Mutating an antibody Fv against a bacterial cupin domain-containing protein

The target was a bacterial cupin domain-containing protein: MLRITIPPKKKLEIHKHPEINAGVLLSGALTVISEKNDTLYLKKGDPIVELVNTWHYGENEGDIPAEIIVFYAGIEGIPITVLKH

The starting Fv, numbered sequentially along each chain, was: VH: EVQLQESGPSLVKPSQTLSLTCSVTGDSISYRIWSWIRKFPGNKLEYMGYINFEGSAEYHPSLKSRISITRDTSKNQHYLQLSSVTTEDTATYYCANLHNGYWGEGTLVTVSA VL: DIVLTQSPATLSVTPGDSVSLSCRASQSISNKLHWYQQKSHESPRLLIKYADVLESGIPSRFSGSGSGTDFTLSINSVETEDFGMYFCQQSQERIFTFGGGTKLEIK

Predicted structure:
Amino acid sequence: MLRITIPPKKKLEIHKHPEINAGVLLSGALTVISEKNDTLYLKKGDPIVELVNTWHYGENEGDIPAEIIVFYAGIEGIPITVLKH
Amino acid sequence: EVQLQESGPSLVKPSQTLSLTCSVTGDSISYRIWSWIRKFPGNKLEYMGYINFEGSAEYHPSLKSRISITRDTSKNQHYLQLSSVTTEDTATYYCANLHNGYWGEGTLVTVSA
Amino acid sequence: DIVLTQSPATLSVTPGDSVSLSCRASQSISNKLHWYQQKSHESPRLLIKYADVLESGIPSRFSGSGSGTDFTLSINSVETEDFGMYFCQQSQERIFTFGGGTKLEIK
Repeated sequence: MLRITIPPKKKLEIHKHPEINAGVLLSGALTVISEKNDTLYLKKGDPIVELVNTWHYGENEGDIPAEIIVFYAGIEGIPITVLKH
Repeated sequence: EVQLQESGPSLVKPSQTLSLTCSVTGDSISYRIWSWIRKFPGNKLEYMGYINFEGSAEYHPSLKSRISITRDTSKNQHYLQLSSVTTEDTATYYCANLHNGYWGEGTLVTVSA
Repeated sequence: DIVLTQSPATLSVTPGDSVSLSCRASQSISNKLHWYQQKSHESPRLLIKYADVLESGIPSRFSGSGSGTDFTLSINSVETEDFGMYFCQQSQERIFTFGGGTKLEIK
């Protein structure tokens, strides 16, 4: 379980997850964009189910921090997150 | 600040290929999704397709047989090619990142004999 | 394709009036509906994203509402700079579509 703070106007690095991840947005808002042009806008209280093996990124376009809690389901020997480059 | 600028010929003859360049400053084109949109006479907008952060593209089904969207990351540019044009392809062409609301200025392309 | 139907096609008003513009989707698009303004000789400008989120720098007289298939853009007390074309756009499917537009013009 990780608690993550995304500053205002911050775009996260493009990444992917080999496993299903779930979480919840505690405060602020977050846009999530996938390599397949899928769009998602998350507000406080919204559940987060991250894409499996699809490149995507999150971006906080707002003026307040976005706070999330994410629960990673790991398989032994497989990384939770794979960064692009 | 991210800025986009379209460039290319303003006049293209029927049956030829329309080729446009989108030059992007303020961010790397590898980090976002970039789209081409055109506006016809009569104010109708058509989403033509996109190129993703891996360089793969998807297209509007009506254009799939004659459209290509490509990029050159070293120049921070992406490109539109539309083959076999007719007068019905006359439009103002925009490059954009719609997820963040960034649009180029648009360029009018007229297809005429 | 998801068809977006905007109504009315033209809306004639006097500055100071409050107006509502409609966008109806042919199938549910949840909240993935965005509103643009386009004035003559300008590029489209994003006003509202995800049905009801006001874009940074857009005046508070603009607001959006709706979900599913019925969406509304509201302009409280229209100003002279608000005249022009308004388009809705969906991002539910990977290939986006736009509505046919509403022209807001001076009465």

All structures and effects on binding described here were computed, not measured.

Heavy F53K/E54Y, in CDR-H2, was predicted to bind far worse than the starting Fv, the first reference. Heavy F53 had nestled among target I14, S34, E35, W55 and Y57, while heavy E54 lay against target W55 and formed a salt bridge with target K84. The mutant could not be placed reliably. Losing the aromatic fit, the charge pair or both may have been responsible.

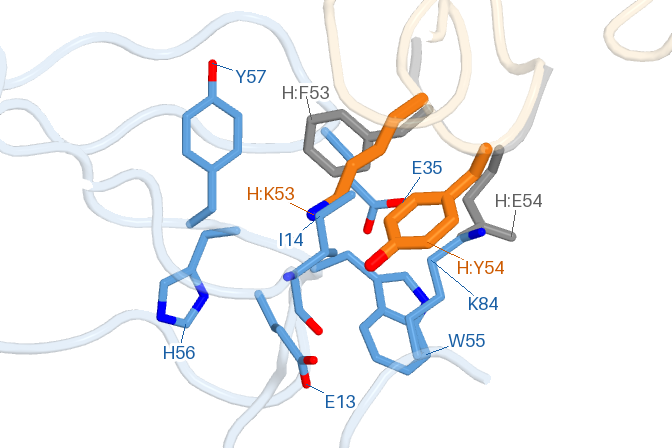
Heavy F53K/E54Y laid onto the earlier pose near target I14, W55, Y57 and K84, with old side chains gray, new ones orange and target residues blue. Throughout, dashed lines are the polar contacts of just the one model drawn; the text follows the consensus of the predictions, so the two can differ.

Heavy R32Y, in CDR-H1, underperformed the reference by a wide margin in silico. The arginine had rested against target K11 and paired with target E59. Tyrosine has no positive charge to offer that carboxylate, a plausible cause, though no dependable structure emerged to confirm it.

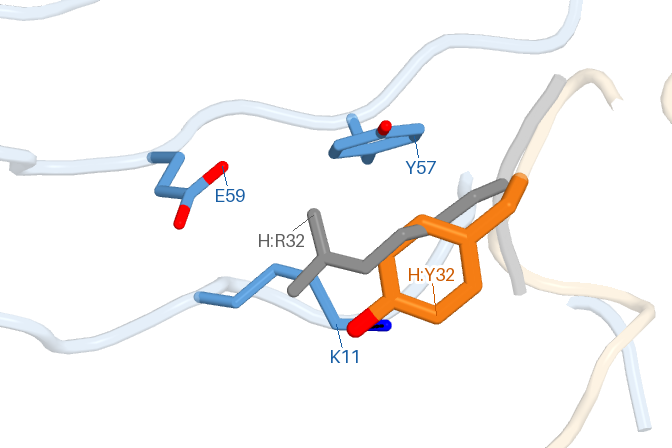
Heavy R32Y beside target K11, Y57 and E59.

With heavy Y50T/light Y50H, predicted affinity was lower. In CDR-L2, histidine preserved the contacts with target T39 and Y41. In CDR-H2, tyrosine had covered target K36 and N37 and hydrogen-bonded to the K36 backbone, whereas threonine only grazed N37. Heavy Y47 and H99 also lost their hydrogen bonds to target N37. This suggested damage on the heavy side, although the mutations were not separated.

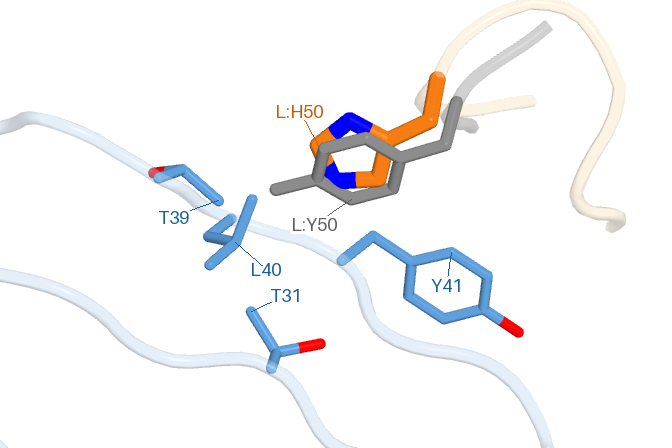
Light Y50H beside target T31, T39, L40 and Y41.

Heavy Y31G/I33L, in CDR-H1, left predicted binding about the same and was not kept. Heavy position 31 bonded to target K11 through its own backbone, which glycine could also do. Leucine, like isoleucine, touched target I33, E35 and N37. These preserved contacts may explain the tolerance, despite hydrogen bonds lost at heavy N52 and light S91.

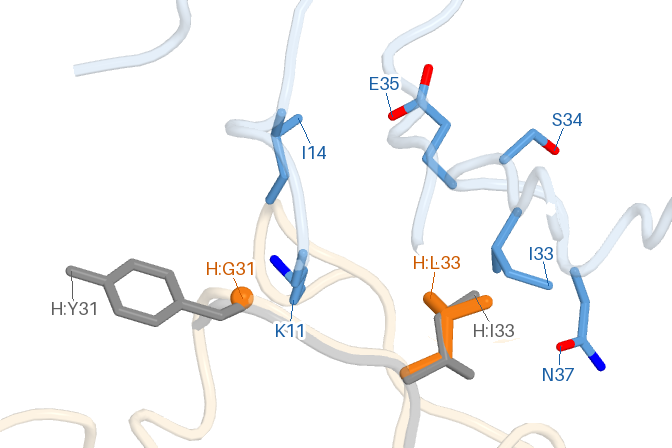
Heavy Y31G/I33L near target K11, I33, E35 and N37.

Heavy Y50S/N100A was computed to be strongly unfavorable. Serine gave up the tyrosine's hold on target K36 and scarcely reached target N37, which again lost its bond to heavy Y47. In CDR-H3, alanine could not replace the asparagine's hydrogen bonds to target E59 and E61. Either shortened side chain could have contributed.

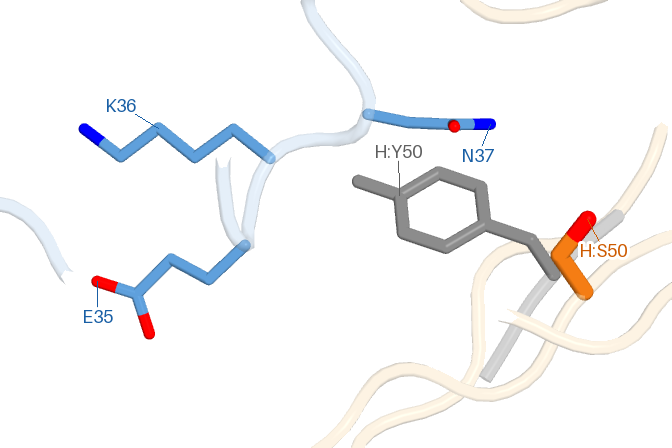
Heavy Y50S beside target E35, K36 and N37.

Heavy N100R was predicted to boost binding, and this design became the reference. The neutral asparagine's hydrogen bonds to target E59 and E61 gave way to salt bridges, with the longer arginine lying against both glutamates. A positive charge appeared to suit this acidic pair, outweighing contacts lost at heavy I33 and H99.

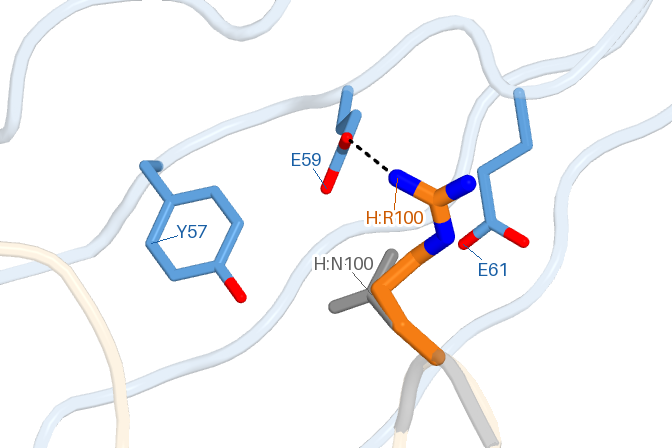
Heavy N100R with target Y57, E59 and E61.

Heavy R32F/R100N had far lower predicted affinity than the new reference. Phenylalanine stayed against target K11 but lost the salt bridge to target E59, and asparagine returned to hydrogen bonding with target E59 and E61. Removing both arginines from the acidic patch probably accounted for the size of the drop.

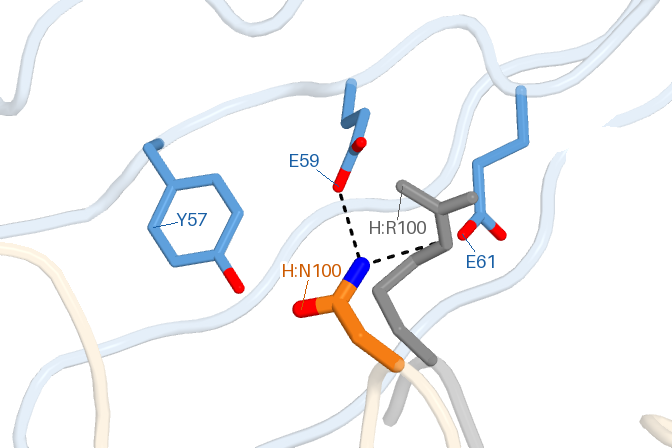
Heavy R100N with target Y57, E59 and E61.

Heavy R32H was predicted to diminish binding sharply. Histidine touched and hydrogen-bonded to target K11 and Y57, but the salt bridge to target E59 disappeared. Elsewhere, heavy D27 paired with target K11, while heavy Y31 lost its backbone bond to that lysine and heavy Y50 let go of target K36. A shorter, mostly neutral ring apparently could not replace arginine, even with new contacts.

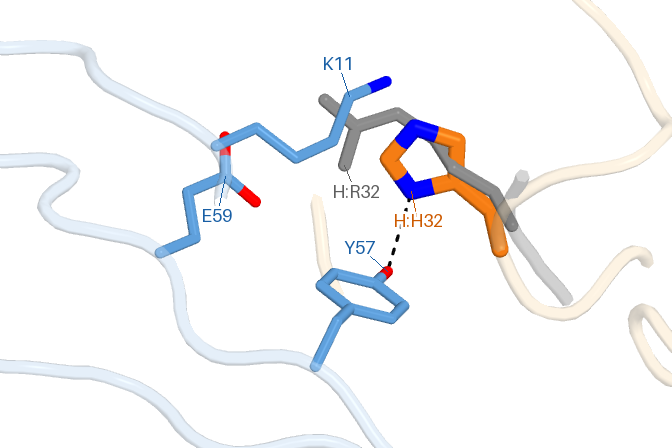
Heavy R32H beside target K11, Y57 and E59.

Heavy Y31L/light R94L underperformed in silico. Heavy L31 retained the backbone bond to target K11. In CDR-L3, leucine removed the arginine's like-charge encounter with target K36 and settled against target N37 and D38. However, its backbone no longer bonded to N37, and light S91 lost part of its hold on target T39. Those losses may have outweighed any relief from repulsion.

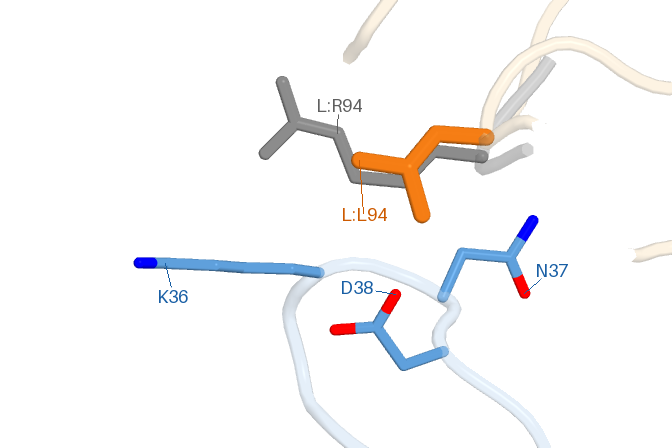
Light R94L near target K36, N37 and D38.

Light Y50W/F96Y outperformed the reference in silico, and both mutations were carried forward with heavy R100. The larger tryptophan added target L40 to the existing contacts with T39 and Y41. In CDR-L3, tyrosine stayed against target N37 as phenylalanine had, but its hydroxyl allowed hydrogen bonds to that residue's side chain and backbone. This design alone could not apportion the gain.

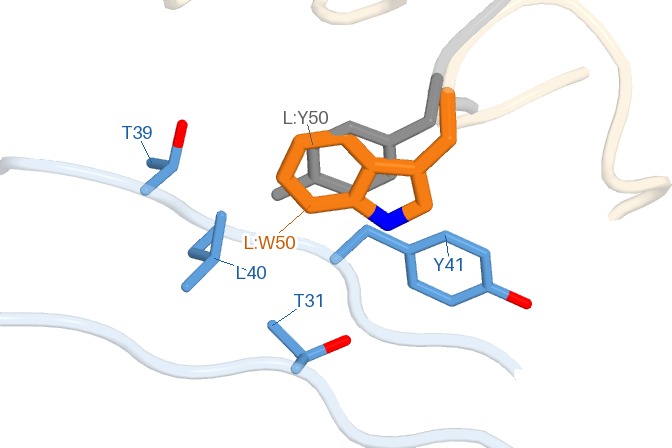
Light Y50W beside target T31, T39, L40 and Y41.

Heavy R32F/light W50Y was predicted to bind worse. Phenylalanine leaned on target K11 and Y57 without pairing with E59, and the light-chain tyrosine no longer reached target L40. Heavy R100 also lost its salt bridge to target E61, and heavy Y31 its bond to target K11. Poorer charge pairing at the acidic patch was a likely contributor.

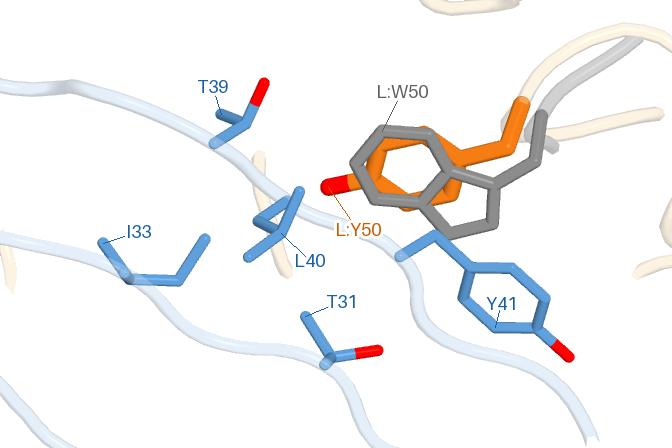
Light W50Y near target T39, L40 and Y41.

Light W50N/S91Y was computed to be unfavorable. Of the tryptophan's partners, asparagine retained only target Y41. In CDR-L3, tyrosine touched target T39 and Y41 but gave up the serine's hydrogen bonds to T39. Light K32 and Y96 lost bonds to the target backbone, though heavy H99 gained one to target T39. A bulky ring may have disturbed a polar network that fitted serine.

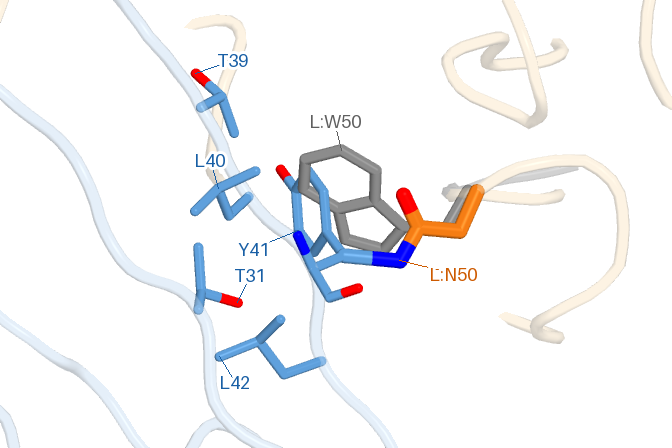
Light W50N near target T39, L40, Y41 and L42.

Light W50Y alone made no appreciable difference to predicted affinity, so the reference kept tryptophan. Tyrosine still lay against target T39 and Y41, and the missing contact with target L40 seemed dispensable. By inference, light F96Y had supplied most of the gain from light Y50W/F96Y, and heavy R32F most of the loss when paired with light W50Y.

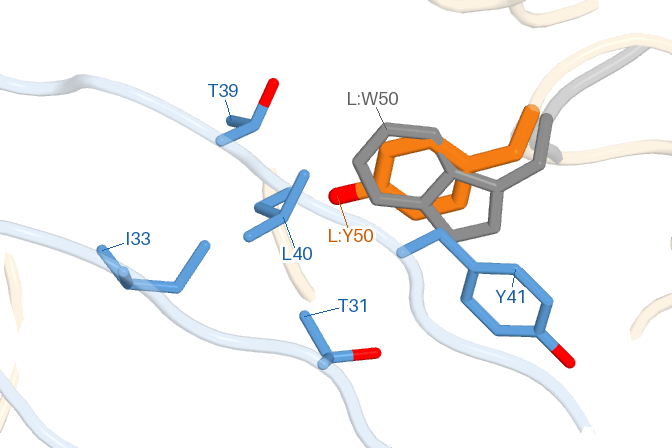
Light W50Y with target T31, I33, T39, L40 and Y41.

Predicted affinity for heavy R100N/light R94Q was much lower. Heavy N100 exchanged salt bridges for hydrogen bonds at target E59 and E61. Light Q94 bonded to the backbone of target N37 but lacked the arginine's contacts with target K36 and D38. Light S91 again loosened from target T39, as it had alongside light L94, so both mutations may have carried a cost.

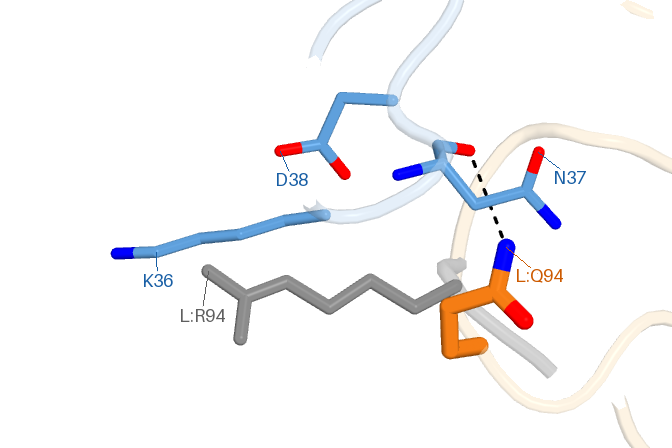
Light R94Q near target K36, N37 and D38.

Heavy Y31W/Y50K was predicted to diminish binding. Tryptophan maintained the backbone bond to target K11. Lysine still touched target N37, but left target K36 and bonded to the backbone of target E35 instead. The contacts made the missing ring at heavy position 50 the likelier cause, without proving it.

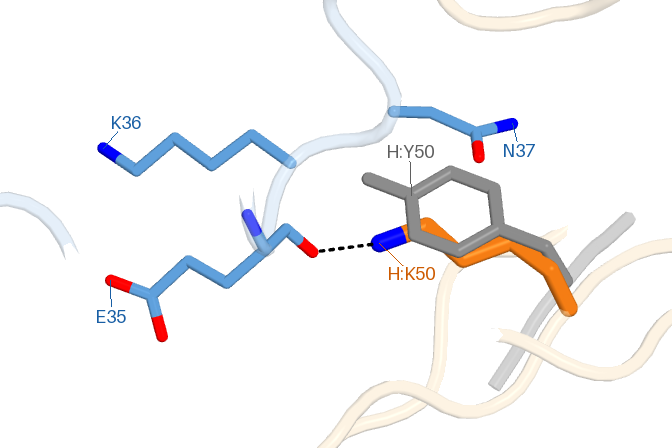
Heavy Y50K beside target E35, K36 and N37.

Heavy Y50R/N52G underperformed severely in silico. Arginine bonded to the backbone of target E35, abandoning K36 and N37, while glycine lost the asparagine's hydrogen bond and close fit to target E35. Heavy F53 and E54 gained backbone bonds to that glutamate, but heavy I33, Y47 and H99 all lost interactions with target N37. The unravelling around that asparagine probably mattered more than the new bonds.

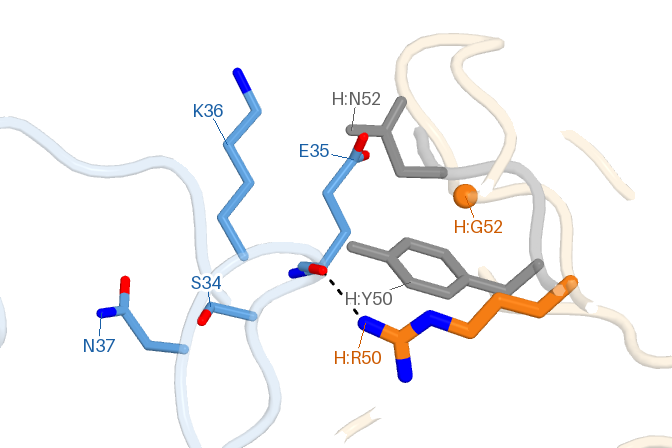
Heavy Y50R/N52G near target S34, E35, K36 and N37.

Heavy R100N/light W50Y was predicted to bind worse than the reference. Asparagine again made hydrogen bonds in place of salt bridges to target E59 and E61, and tyrosine lost touch with target L40. Since light W50Y alone had been neutral, the decline most likely came from removing the arginine.

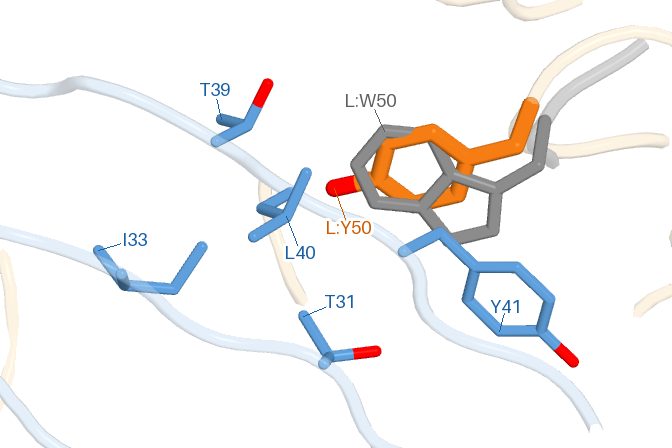
Light W50Y beside target T39, L40 and Y41.

With heavy Y31Q/E54L, predicted affinity was higher, and both mutations were kept. Glutamine preserved the backbone bond to target K11 and added one from its side chain. Leucine gave up the salt bridge to target K84 but lay against target E35, W55 and K84. Heavy E54 had approached the like-charged target E35 in several earlier designs, so a nonpolar residue may have suited this spot better. Neither mutation was tested alone.

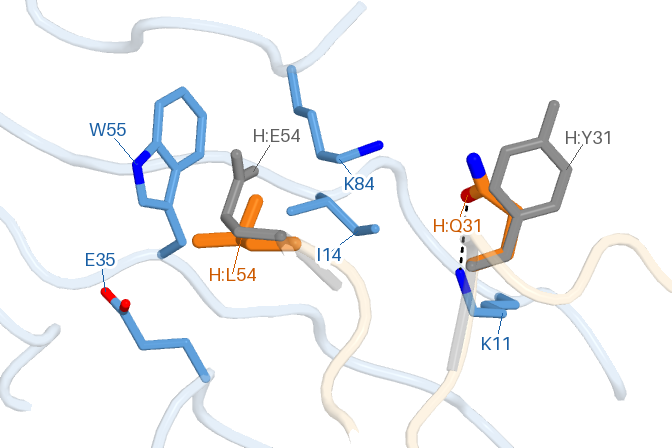
Heavy Y31Q/E54L with target K11, I14, E35, W55 and K84.

That design was the best overall. It carried heavy Y31Q/E54L/N100R and light Y50W/F96Y, had a confidently modelled interface, and was predicted to bind far better than the starting Fv. Its sequence was: VH: EVQLQESGPSLVKPSQTLSLTCSVTGDSISQRIWSWIRKFPGNKLEYMGYINFLGSAEYHPSLKSRISITRDTSKNQHYLQLSSVTTEDTATYYCANLHRGYWGEGTLVTVSA VL: DIVLTQSPATLSVTPGDSVSLSCRASQSISNKLHWYQQKSHESPRLLIKWADVLESGIPSRFSGSGSGTDFTLSINSVETEDFGMYFCQQSQERIYTFGGGTKLEIK

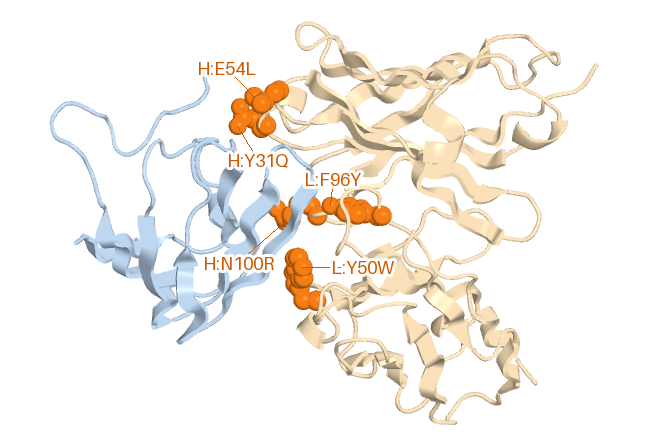
The whole final complex, with the target pale blue, the binder pale orange and side chains that differ from the start as orange spheres.

Taken together, the predictions favored arginines at heavy 32 and 100, facing the acidic patch of target E59 and E61. Around target K36 and N37, they favored tyrosines at heavy 50 and light 96, which combined ring contact with hydrogen bonding, while heavy Y47 and H99 also bonded to target N37. Light 50 accepted either tyrosine or tryptophan against target T39 and Y41. On the evidence of paired mutations only, they also favored an aromatic heavy F53 near target W55 and Y57, a small polar light S91 at target T39, retention of light R94, and polar heavy Q31 together with nonpolar heavy L54. Heavy 31 kept its backbone bond with every substitution tried there, making it a plausible place to vary.

The predictions argued against replacing either heavy arginine with a neutral residue, and against disturbing the hydrogen bonds around target N37 and T39. Every design with a small or positively charged residue at heavy 50 also underperformed in silico, though each carried a second mutation.